# Substitutions in an antibody Fv against a DUF2922 protein

The target is the DUF2922 domain-containing protein from Allisonella histaminiformans.

Target sequence: MAETKKLKMVFSTDANTHLNLTIPNPKEGLTLAGAREAATSMIPVLMTSKGAKAAALDRAVLVTTTEEELQ

Starting heavy chain (HC) and light chain (LC), each numbered sequentially: VH: QVQLVQSGPEVKKPGASVKVSCKASGYFFLVSSTSWVRQAPGQGLEWLGWIRINSGKTNYAQKFQGRVTMTTDTSTSTASMELRSLRSDDTAVYYCARSLDFTIFEDDPRSIVLSLPWGQGTLVTVSS VL: DIQMTQSPVSLSASVGDRVTITCRASQSISKSLNWYQQKPGRAPKLLIYYASLPVTGGPSRFSGRGSETEFSLTISSLQPEDFATYYCQQTKKKPPTFGQGTKLEIK

Predicted complex (target, then binder):
């Protein structure tokens, strides 16, 4: 059974919009506190195509996808 | 504040090995890779490889296959790079950098890979 | 490997000048191109990512443009602190290769 994980994060921007992103293969056991700290370190490189800059992390979701080969 | 602090300078003889360490602060290590880049005196930047923190999966530049080993220790937030069978043309400053790989979802998804921050560099001198 | 060719290799300019540095990829890399600034004795510093996006908090006089194979970095009005070496880096395919650098010197 194959399993993959992605971290989805939603940021509020300085234009009162949202910026959605995913990060592949997050660390096992990632907590909300850890995700917030990692997100803060990423803010300088988070900008929408219209120039809005990320300001704060609104939510973080760990998405697990499982694939099972039928037999 | 996220910082990478590298081990001190090294002087080695040809044929020896060197191990350079790179310690991360904060939760920097949780969602990223560590890249290693070197710069010989007066020369440009040369990518050696990277290691994905969570899986330990490595990807080495072909030039360094067989001579380089990259490792991580998540308990100490430290990445290490070992270069073996040193030659004089391995004399360089060796940098570690946090590499981020993420996709921003807008009308069209944007896949972004970049390195920020970088360590201060470690001079490795290989001489007879 | 994707080869990145920068031009010019070196450039002399005066404070206040507008400067453009170019970077050409040997195959299409879409917009997967970063620009780094490096001062002597210092680590590289990311200025522009994804061809045109500035790092937050960086100086606004730096702008990037381009896609596919042709890219440029423009400094609209040189300041004394801008005399450095500039590198492009593609990140579309492994290995993520750098250009050979453009050294910007005071005239």
């Amino acid at each position: 059974m194959a399993e993959t994980k992605k971290l989805k994060m939603v940021f509020s921007t300085d234009a009162n919009t949202h910026l959605n992103l995913t990060i592949p293969n997050p660390k096992e056991g990632l907590t909300l506190a850890g995700a917030r700290e990692a997100a803060t370190s990423m803010i300088p490189v988070l900008m929408t195509s219209k120039g809005a800059k990320a300001a704060a992390l609104d939510r973080a979701v760990l998405v697990t996808t499982t694939e099972e080969e039928l037999q | 504040q996220v910082q990478l602090v590298q081990s001190g300078p090294e002087v080695k003889k040809p044929g020896a090995s060197v191990k350079v360490s790179c310690k991360a602060s904060g939760y920097f290590f949780l969602v990223s890779s560590t890249s290693w880049v070197r710069q010989a005196p007066g020369q440009g930047l040369e990518w050696l490889g990277w290691i994905r923190i969570n899986s330990g999966k490595t990807n080495y530049a072909q030039k360094f296959q067989g001579r380089v080993t990259m490792t991580t220790d998540t308990s100490t937030s430290t990445a290490s790079m070992e270069l073996r069978s040193l030659r004089s043309d391995d004399t360089a400053v060796y940098y570690c950098a946090r590499s981020l790989d993420f996709t921003i979802f807008e009308d069209d998804p944007r896949s972004i890979v970049l390195s920020l921050p970088w360590g201060q560099g470690t001079l490795v001198t290989v001489s007879s | 490997d994707i080869q990145m060719t920068q031009s010019p290799v070196s450039l002399s300019a005066s404070v206040g000048d507008r400067v453009t540095i170019t970077c050409r990829a040997s195959q299409s890399i879409s917009k997967s191109l970063n620009w780094y600034q490096q001062k002597p004795g210092r680590a590289p510093k990311l200025l522009i990512y994804y061809a045109s996006l500035p790092v937050t908090g960086g100086p606004s006089r730096f702008s990037g443009r381009g896609s596919e194979t042709e890219f440029s970095l423009t400094i609209s009005s040189l300041q004394p602190e801008d005399f450095a070496t500039y590198y492009c880096q593609q990140t579309k395919k492994k290995p993520p290769t750098f250009g050979q650098g453009t050294k910007l010197e005071i005239k």

All structures and binding effects described here are computed by a model rather than measured.

## Round 1: HC D to I at position 101; LC T to Q at position 56

This pair probably impairs binding, by a large predicted margin. In the template, initially the starting design, LC T56 rests against target P44 and hydrogen-bonds to its backbone, while HC D101 only grazes target T22 to P24. The mutant cannot be placed reliably, so its contacts offer no explanation.

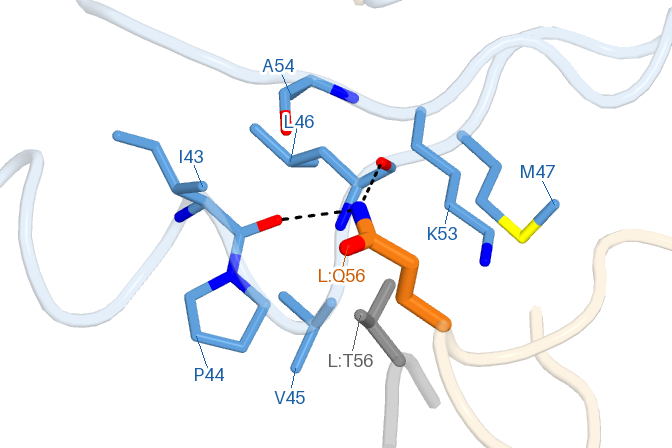
LC T to Q at position 56 near target P44 and V45, with the old side chain gray, the new one orange and the target blue. Each close-up shows one of several predicted models, with close polar atoms joined by dashes; some don't hold up in repeat predictions, and the text doesn't count them.

## Round 2: HC L to V at position 30 and I to M at position 104

Predicted binding after these substitutions is reduced, and the template stays. HC V30 keeps leucine's contacts with target K27 and L30, while HC M104 retains target L19 and adds L46. These contacts do not account for the decline.

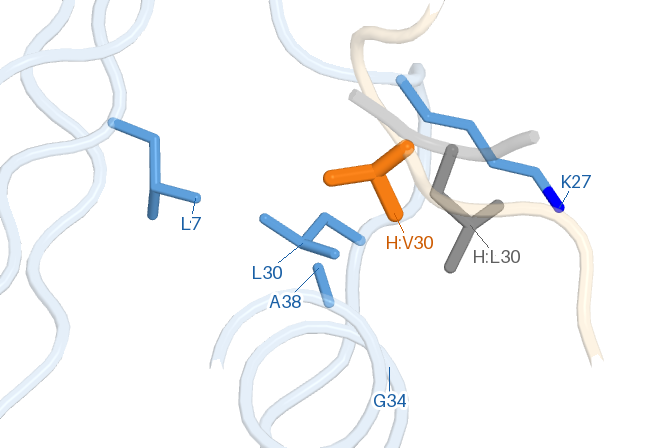
HC L to V at position 30, near target K27 and L30.

## Round 3: HC G to D at position 26; LC T to Q at position 56

This mutant is expected to bind far less avidly than the template. HC G26 only brushes target E37, and the new complex is too uncertain to interpret. LC Q56 is common to two rejected designs, which casts suspicion on it without isolating it.

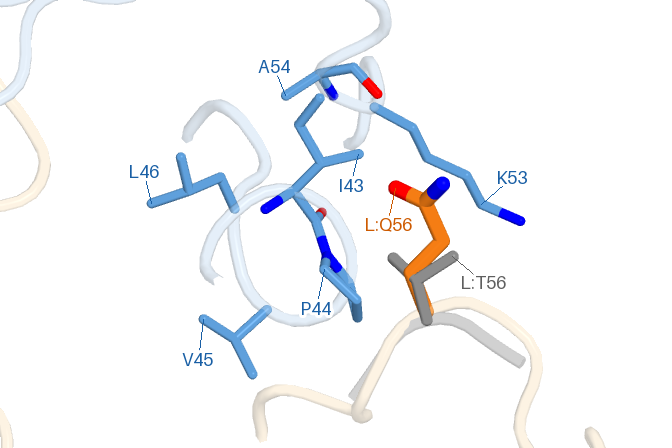
LC T to Q at position 56, beside target I43 to L46.

## Round 4: HC T to S at position 103; LC T to Y at position 56

Carrying this pair, the binder is predicted to bind far worse than the template, and no dependable structure emerges. HC T103 bonds to target T22 through the backbone, as serine also could. The bulky tyrosine near target P44 is therefore the likelier cause, though only by inference.

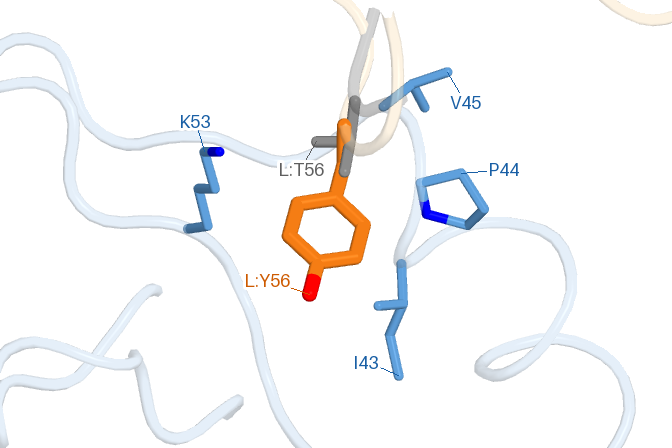
LC T to Y at position 56, near target P44 and K53.

## Round 5: HC S to T at position 55, F to E at 105 and R to H at 110; LC L to R at position 53

These substitutions probably improve binding, according to the model, and give the new template. HC E105 keeps phenylalanine's backbone bond to target N20, packs along N20 to T22 and adds a hydrogen bond to T22. A carboxylate plausibly suits this polar strand surface.

HC H110 gives up arginine's bond to the target M47 backbone, but LC R53 now bonds and packs there, where leucine hardly reached. HC position 55 stays out of contact, and HC F102 and I104 lose their packing against target V45 and L19, respectively. No single substitution can take the credit.

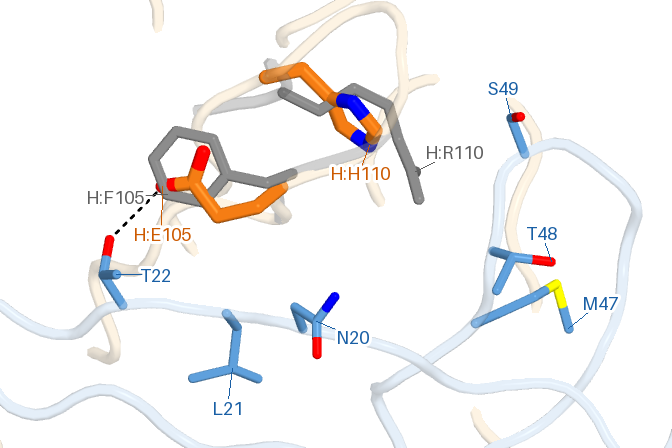
HC F to E at position 105 and R to H at 110, with target N20 to T22 and M47 to S49.

## Round 6: HC Y to G at position 27, D to N at 101 and E to Q at 106; LC R to A at position 53

Computed binding after this set is greatly reduced, so the template stands. HC Q106 abandons target T48 and S49 for the backbone of H18 and N20. The small HC G27 and LC A53 nearly lose touch with target E37 and M47, respectively, while HC position 101 remains marginal. A loosened hold on the target's M47 to S49 loop is a plausible cause.

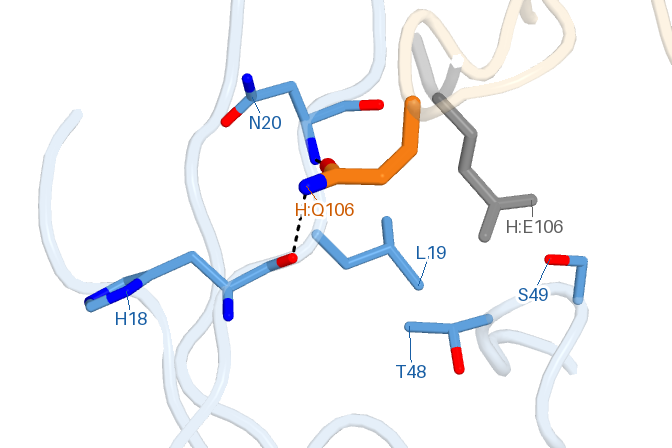
HC E to Q at position 106, with target H18, N20, T48 and S49.

## Round 7: HC T to L at position 103, E to W at 105 and L to Y at 114; LC R to K at position 53

The mutant should, by prediction, bind far less avidly than the template. The replaced residues together engage target N20 to T22, V45 and M47. Three larger side chains may crowd the interface, but there is no trustworthy structure to confirm it.

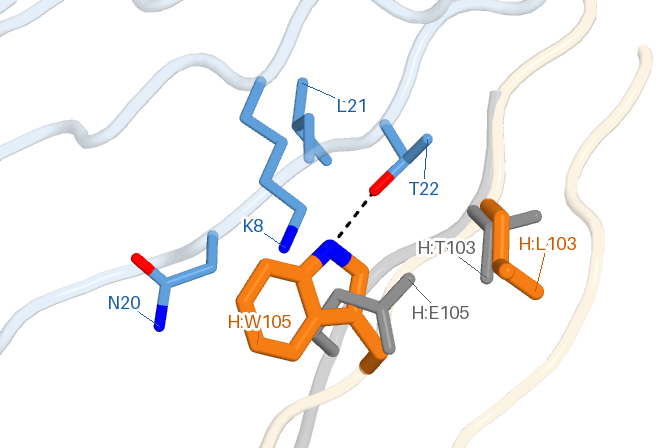
HC E to W at position 105 and T to L at 103, near target N20 to T22.

## Round 8: HC L to A at position 30 and S to H at position 111

Carrying these substitutions, the binder is predicted to bind better and becomes the template. HC A30 still touches target K27 and restores a backbone bond to it that the previous template lacks. HC position 111 makes no lasting contact with either residue in place.

HC V31 shifts from target L30 to I23, HC R98 bonds to the target S41 backbone, and HC L100 meets target M42. The pair may let the loops settle more favorably.

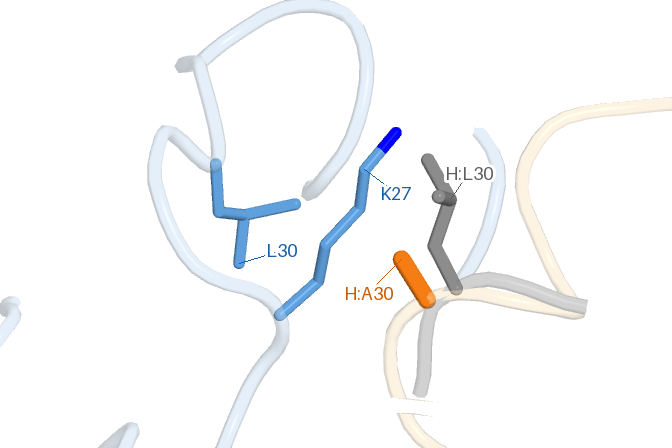
HC L to A at position 30, beside target K27 and L30.

## Round 9: HC R to N at position 52 and D to N at position 101

Modelled binding after this pair is improved, and both substitutions enter the template. HC N52 newly grazes target N25, and HC T55 now packs against that residue, although HC N54 loses a bond to target P26. HC N101, like the aspartate, skims target I23 and P24. Neutral amides may cost less to shield from water than charges, but the contacts alone explain little.

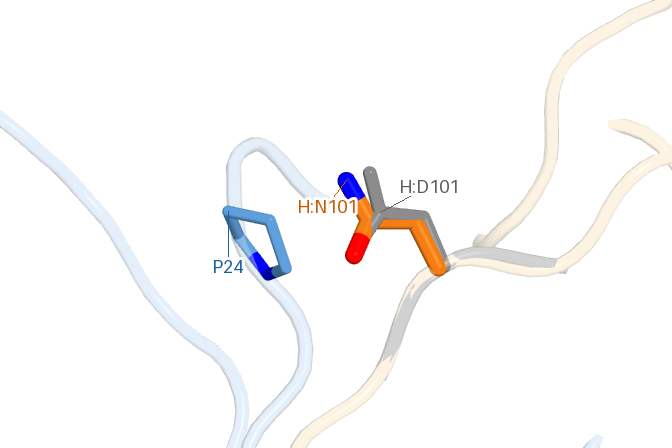
HC D to N at position 101, near target P24.

## Round 10: HC G to R at position 26 and N to S at 54; LC Y to L at position 49 and T to L at 56

This set probably impairs binding, with a large computed loss, and is dropped. LC L49 and L56 lack hydroxyl groups, and each loses a hydrogen bond to the target backbone, at V45 and P44 respectively. LC L56 does gain contact with target M47 and K53. HC S54 keeps the bond to target N25 but leaves P26, and HC R26 stays peripheral. The losses may be cumulative.

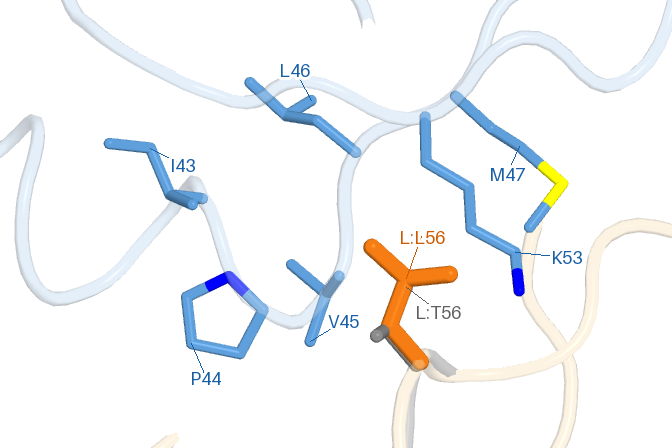
LC T to L at position 56, with target P44, M47 and K53.

## Round 11: HC S to R at position 99, D to P at 108 and S to L at 115; LC Y to L at position 49

This mutant is expected to bind more avidly than the template and replaces it. None of the three HC positions holds a steady target contact before or after, and LC L49 lies against target V45 without tyrosine's hydrogen bond. The contacts do not explain the gain, although an effect on the shape of CDR-H3, perhaps through proline's rigidity, is possible.

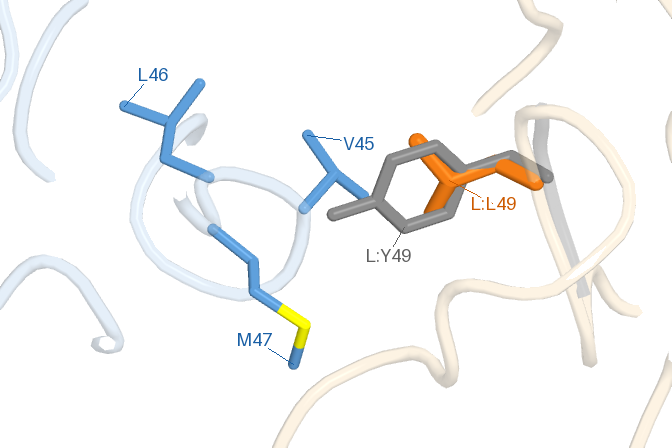
LC Y to L at position 49, near target V45 to M47.

## Round 12: HC G to S at position 26, F to L at 28 and N to I at 101; LC T to I at position 56

Carrying this set, the binder is predicted to bind much like the template, which is retained. HC positions 26 and 28 have little contact to lose, and HC I101 gains packing against target P24. LC I56 trades one hydrogen bond to target P44 for contact with M47 and K53.

Leucine makes the same trade in round 10, so isoleucine's threonine-like branching may matter, though the accompanying substitutions differ. Tolerance of HC I101 here also points toward LC Q56 as the problem in round 1.

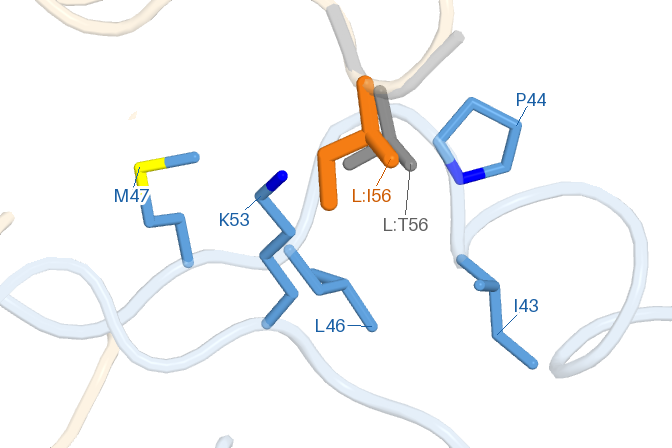
LC T to I at position 56, with target P44, M47 and K53.

## Round 13: LC L to Y at position 49 and P to S at position 96

This pair probably makes no difference to binding, the model suggests, and is not kept. LC Y49 regains its bond to the target V45 backbone, while LC position 96 remains out of contact. That hydrogen bond thus appears dispensable.

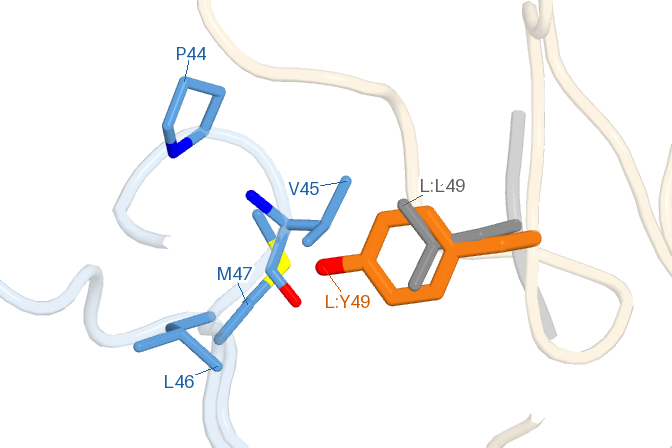
LC L to Y at position 49, beside target P44 to M47.

## Round 14: HC N to R at position 54; LC P to F at position 54

Predicted binding after these substitutions is sharply reduced, leaving the template in place. HC R54 bonds to the backbone of target P26 instead of N25. LC F54 touches target M47 as proline does, and HC F102 loses target V45. The long arginine may fit poorly, or removing proline may reshape CDR-L2.

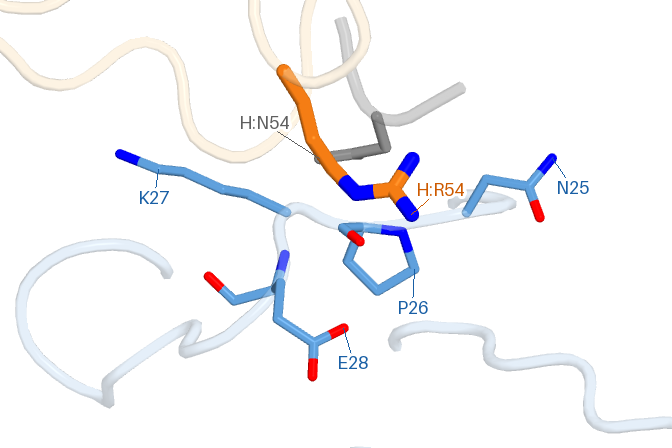
HC N to R at position 54, near target N25 to E28.

## Round 15: HC S to G at position 32, N to D at 52 and R to W at 99; LC R to L at position 53

The mutant should bind less avidly than the template, by the model's estimate. The HC positions make little or no target contact in either design. LC L53 loses arginine's hydrogen bond and packing at target M47, the most visible explanation, though not an isolated one.

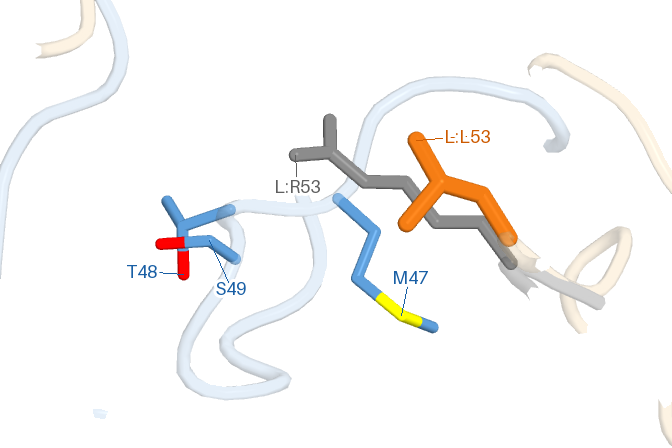
LC R to L at position 53, near target M47 to S49.

## Round 16: HC G to R at position 26, N to V at 54 and F to S at 102; LC L to M at position 49

Carrying these four, the binder is computed to bind far worse than the template. HC F102 covers the hydrophobic target residues M42, V45 and L46, whereas the small, polar serine meets only L21. HC V54 also loses the bond to target N25. LC M49 keeps target V45, and HC R26 has no stable partner. Uncovering the hydrophobic patch probably contributes to the loss.

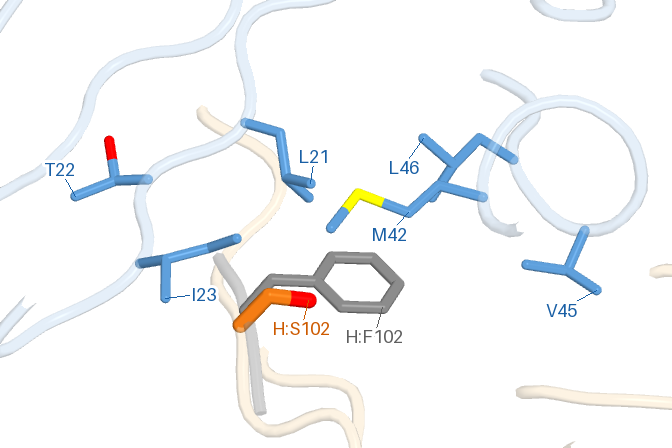
HC F to S at position 102, with target L21, M42, V45 and L46.

## Round 17: HC G to R at position 26, Y to N at 27, N to K at 54 and E to W at 106

Modelled binding after this set is reduced, and the template is unchanged. HC K54 forms a salt bridge with target E28, HC N27 packs against target G34 and E37, and HC R26 grazes target K27. However, HC K54 drops the bond to target N25, HC W106 exchanges the bonds to target S49 for one to M47, and HC F102 leaves target M42 and V45. The new contacts apparently do not repay these losses.

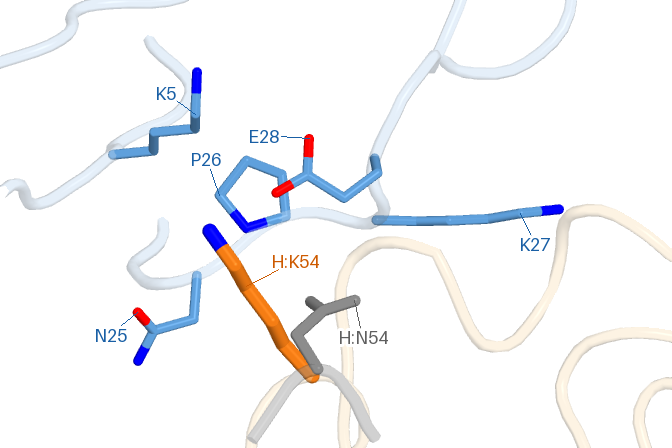
HC N to K at position 54, beside target N25 to E28.

## Round 18: HC G to P at position 26, T to N at 103 and E to K at 106; LC R to V at position 53

This mutant is expected to bind far less avidly than the template. HC N103 preserves the backbone bond to target T22, and HC P26 makes no steady contact. HC K106, a hydrogen-bond donor replacing an acceptor, loses the bonds to target S49, while LC V53 scarcely reaches target M47. As in round 6, release of this loop is a likely cause.

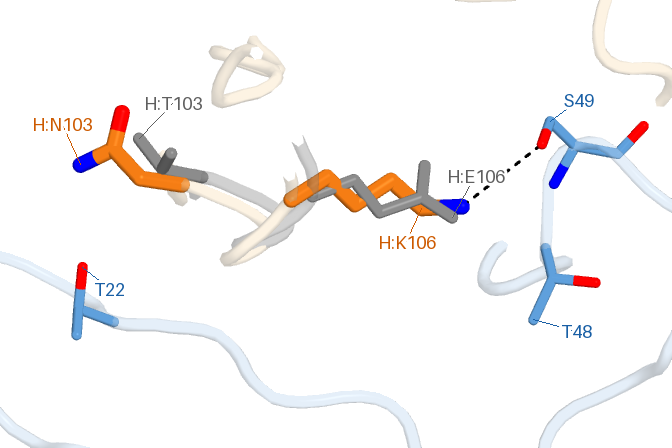
HC E to K at position 106 and T to N at 103, with target T22, T48 and S49.

## The resulting design

The best design is the template from round 11, which accumulates the substitutions of rounds 5, 8, 9 and 11. Its interface is modelled with confidence, and it is predicted to bind far better than the starting design.

Final sequences: VH: QVQLVQSGPEVKKPGASVKVSCKASGYFFAVSSTSWVRQAPGQGLEWLGWININTGKTNYAQKFQGRVTMTTDTSTSTASMELRSLRSDDTAVYYCARRLNFTIEEDPPHHIVLLLPWGQGTLVTVSS VL: DIQMTQSPVSLSASVGDRVTITCRASQSISKSLNWYQQKPGRAPKLLILYASRPVTGGPSRFSGRGSETEFSLTISSLQPEDFATYYCQQTKKKPPTFGQGTKLEIK

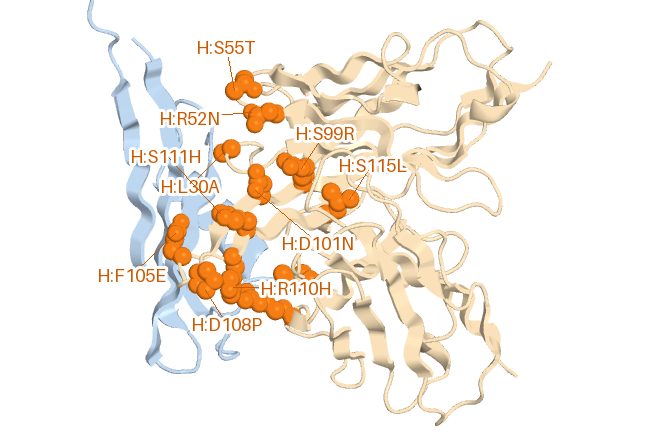
The final complex, with the target pale blue, the binder pale orange and side chains that differ from the start as orange spheres.

## What this target wants from a binder

The predictions favor a hydrophobic center surrounded by hydrogen bonds. Aromatic HC F102 covers target M42, V45 and L46, helped at V45 by HC L114 and by leucine or tyrosine at LC position 49. HC T103 and E105 pair with the backbone of the target's N20 to T22 strand.

Along the target's P44 to S49 loop, the favored residues are an acceptor, HC E106, for S49; a long donor, LC R53, for M47; and a beta-branched threonine or isoleucine at LC position 56 for P44. Near target N25 to K27, the preferred design has a small HC A30 and a short amide, HC N54.

The predictions disfavor shrinking HC F102, replacing HC N54 or E106, shortening LC R53, and placing glutamine, tyrosine or leucine at LC position 56. Because every round combines substitutions, each of these preferences remains an inference.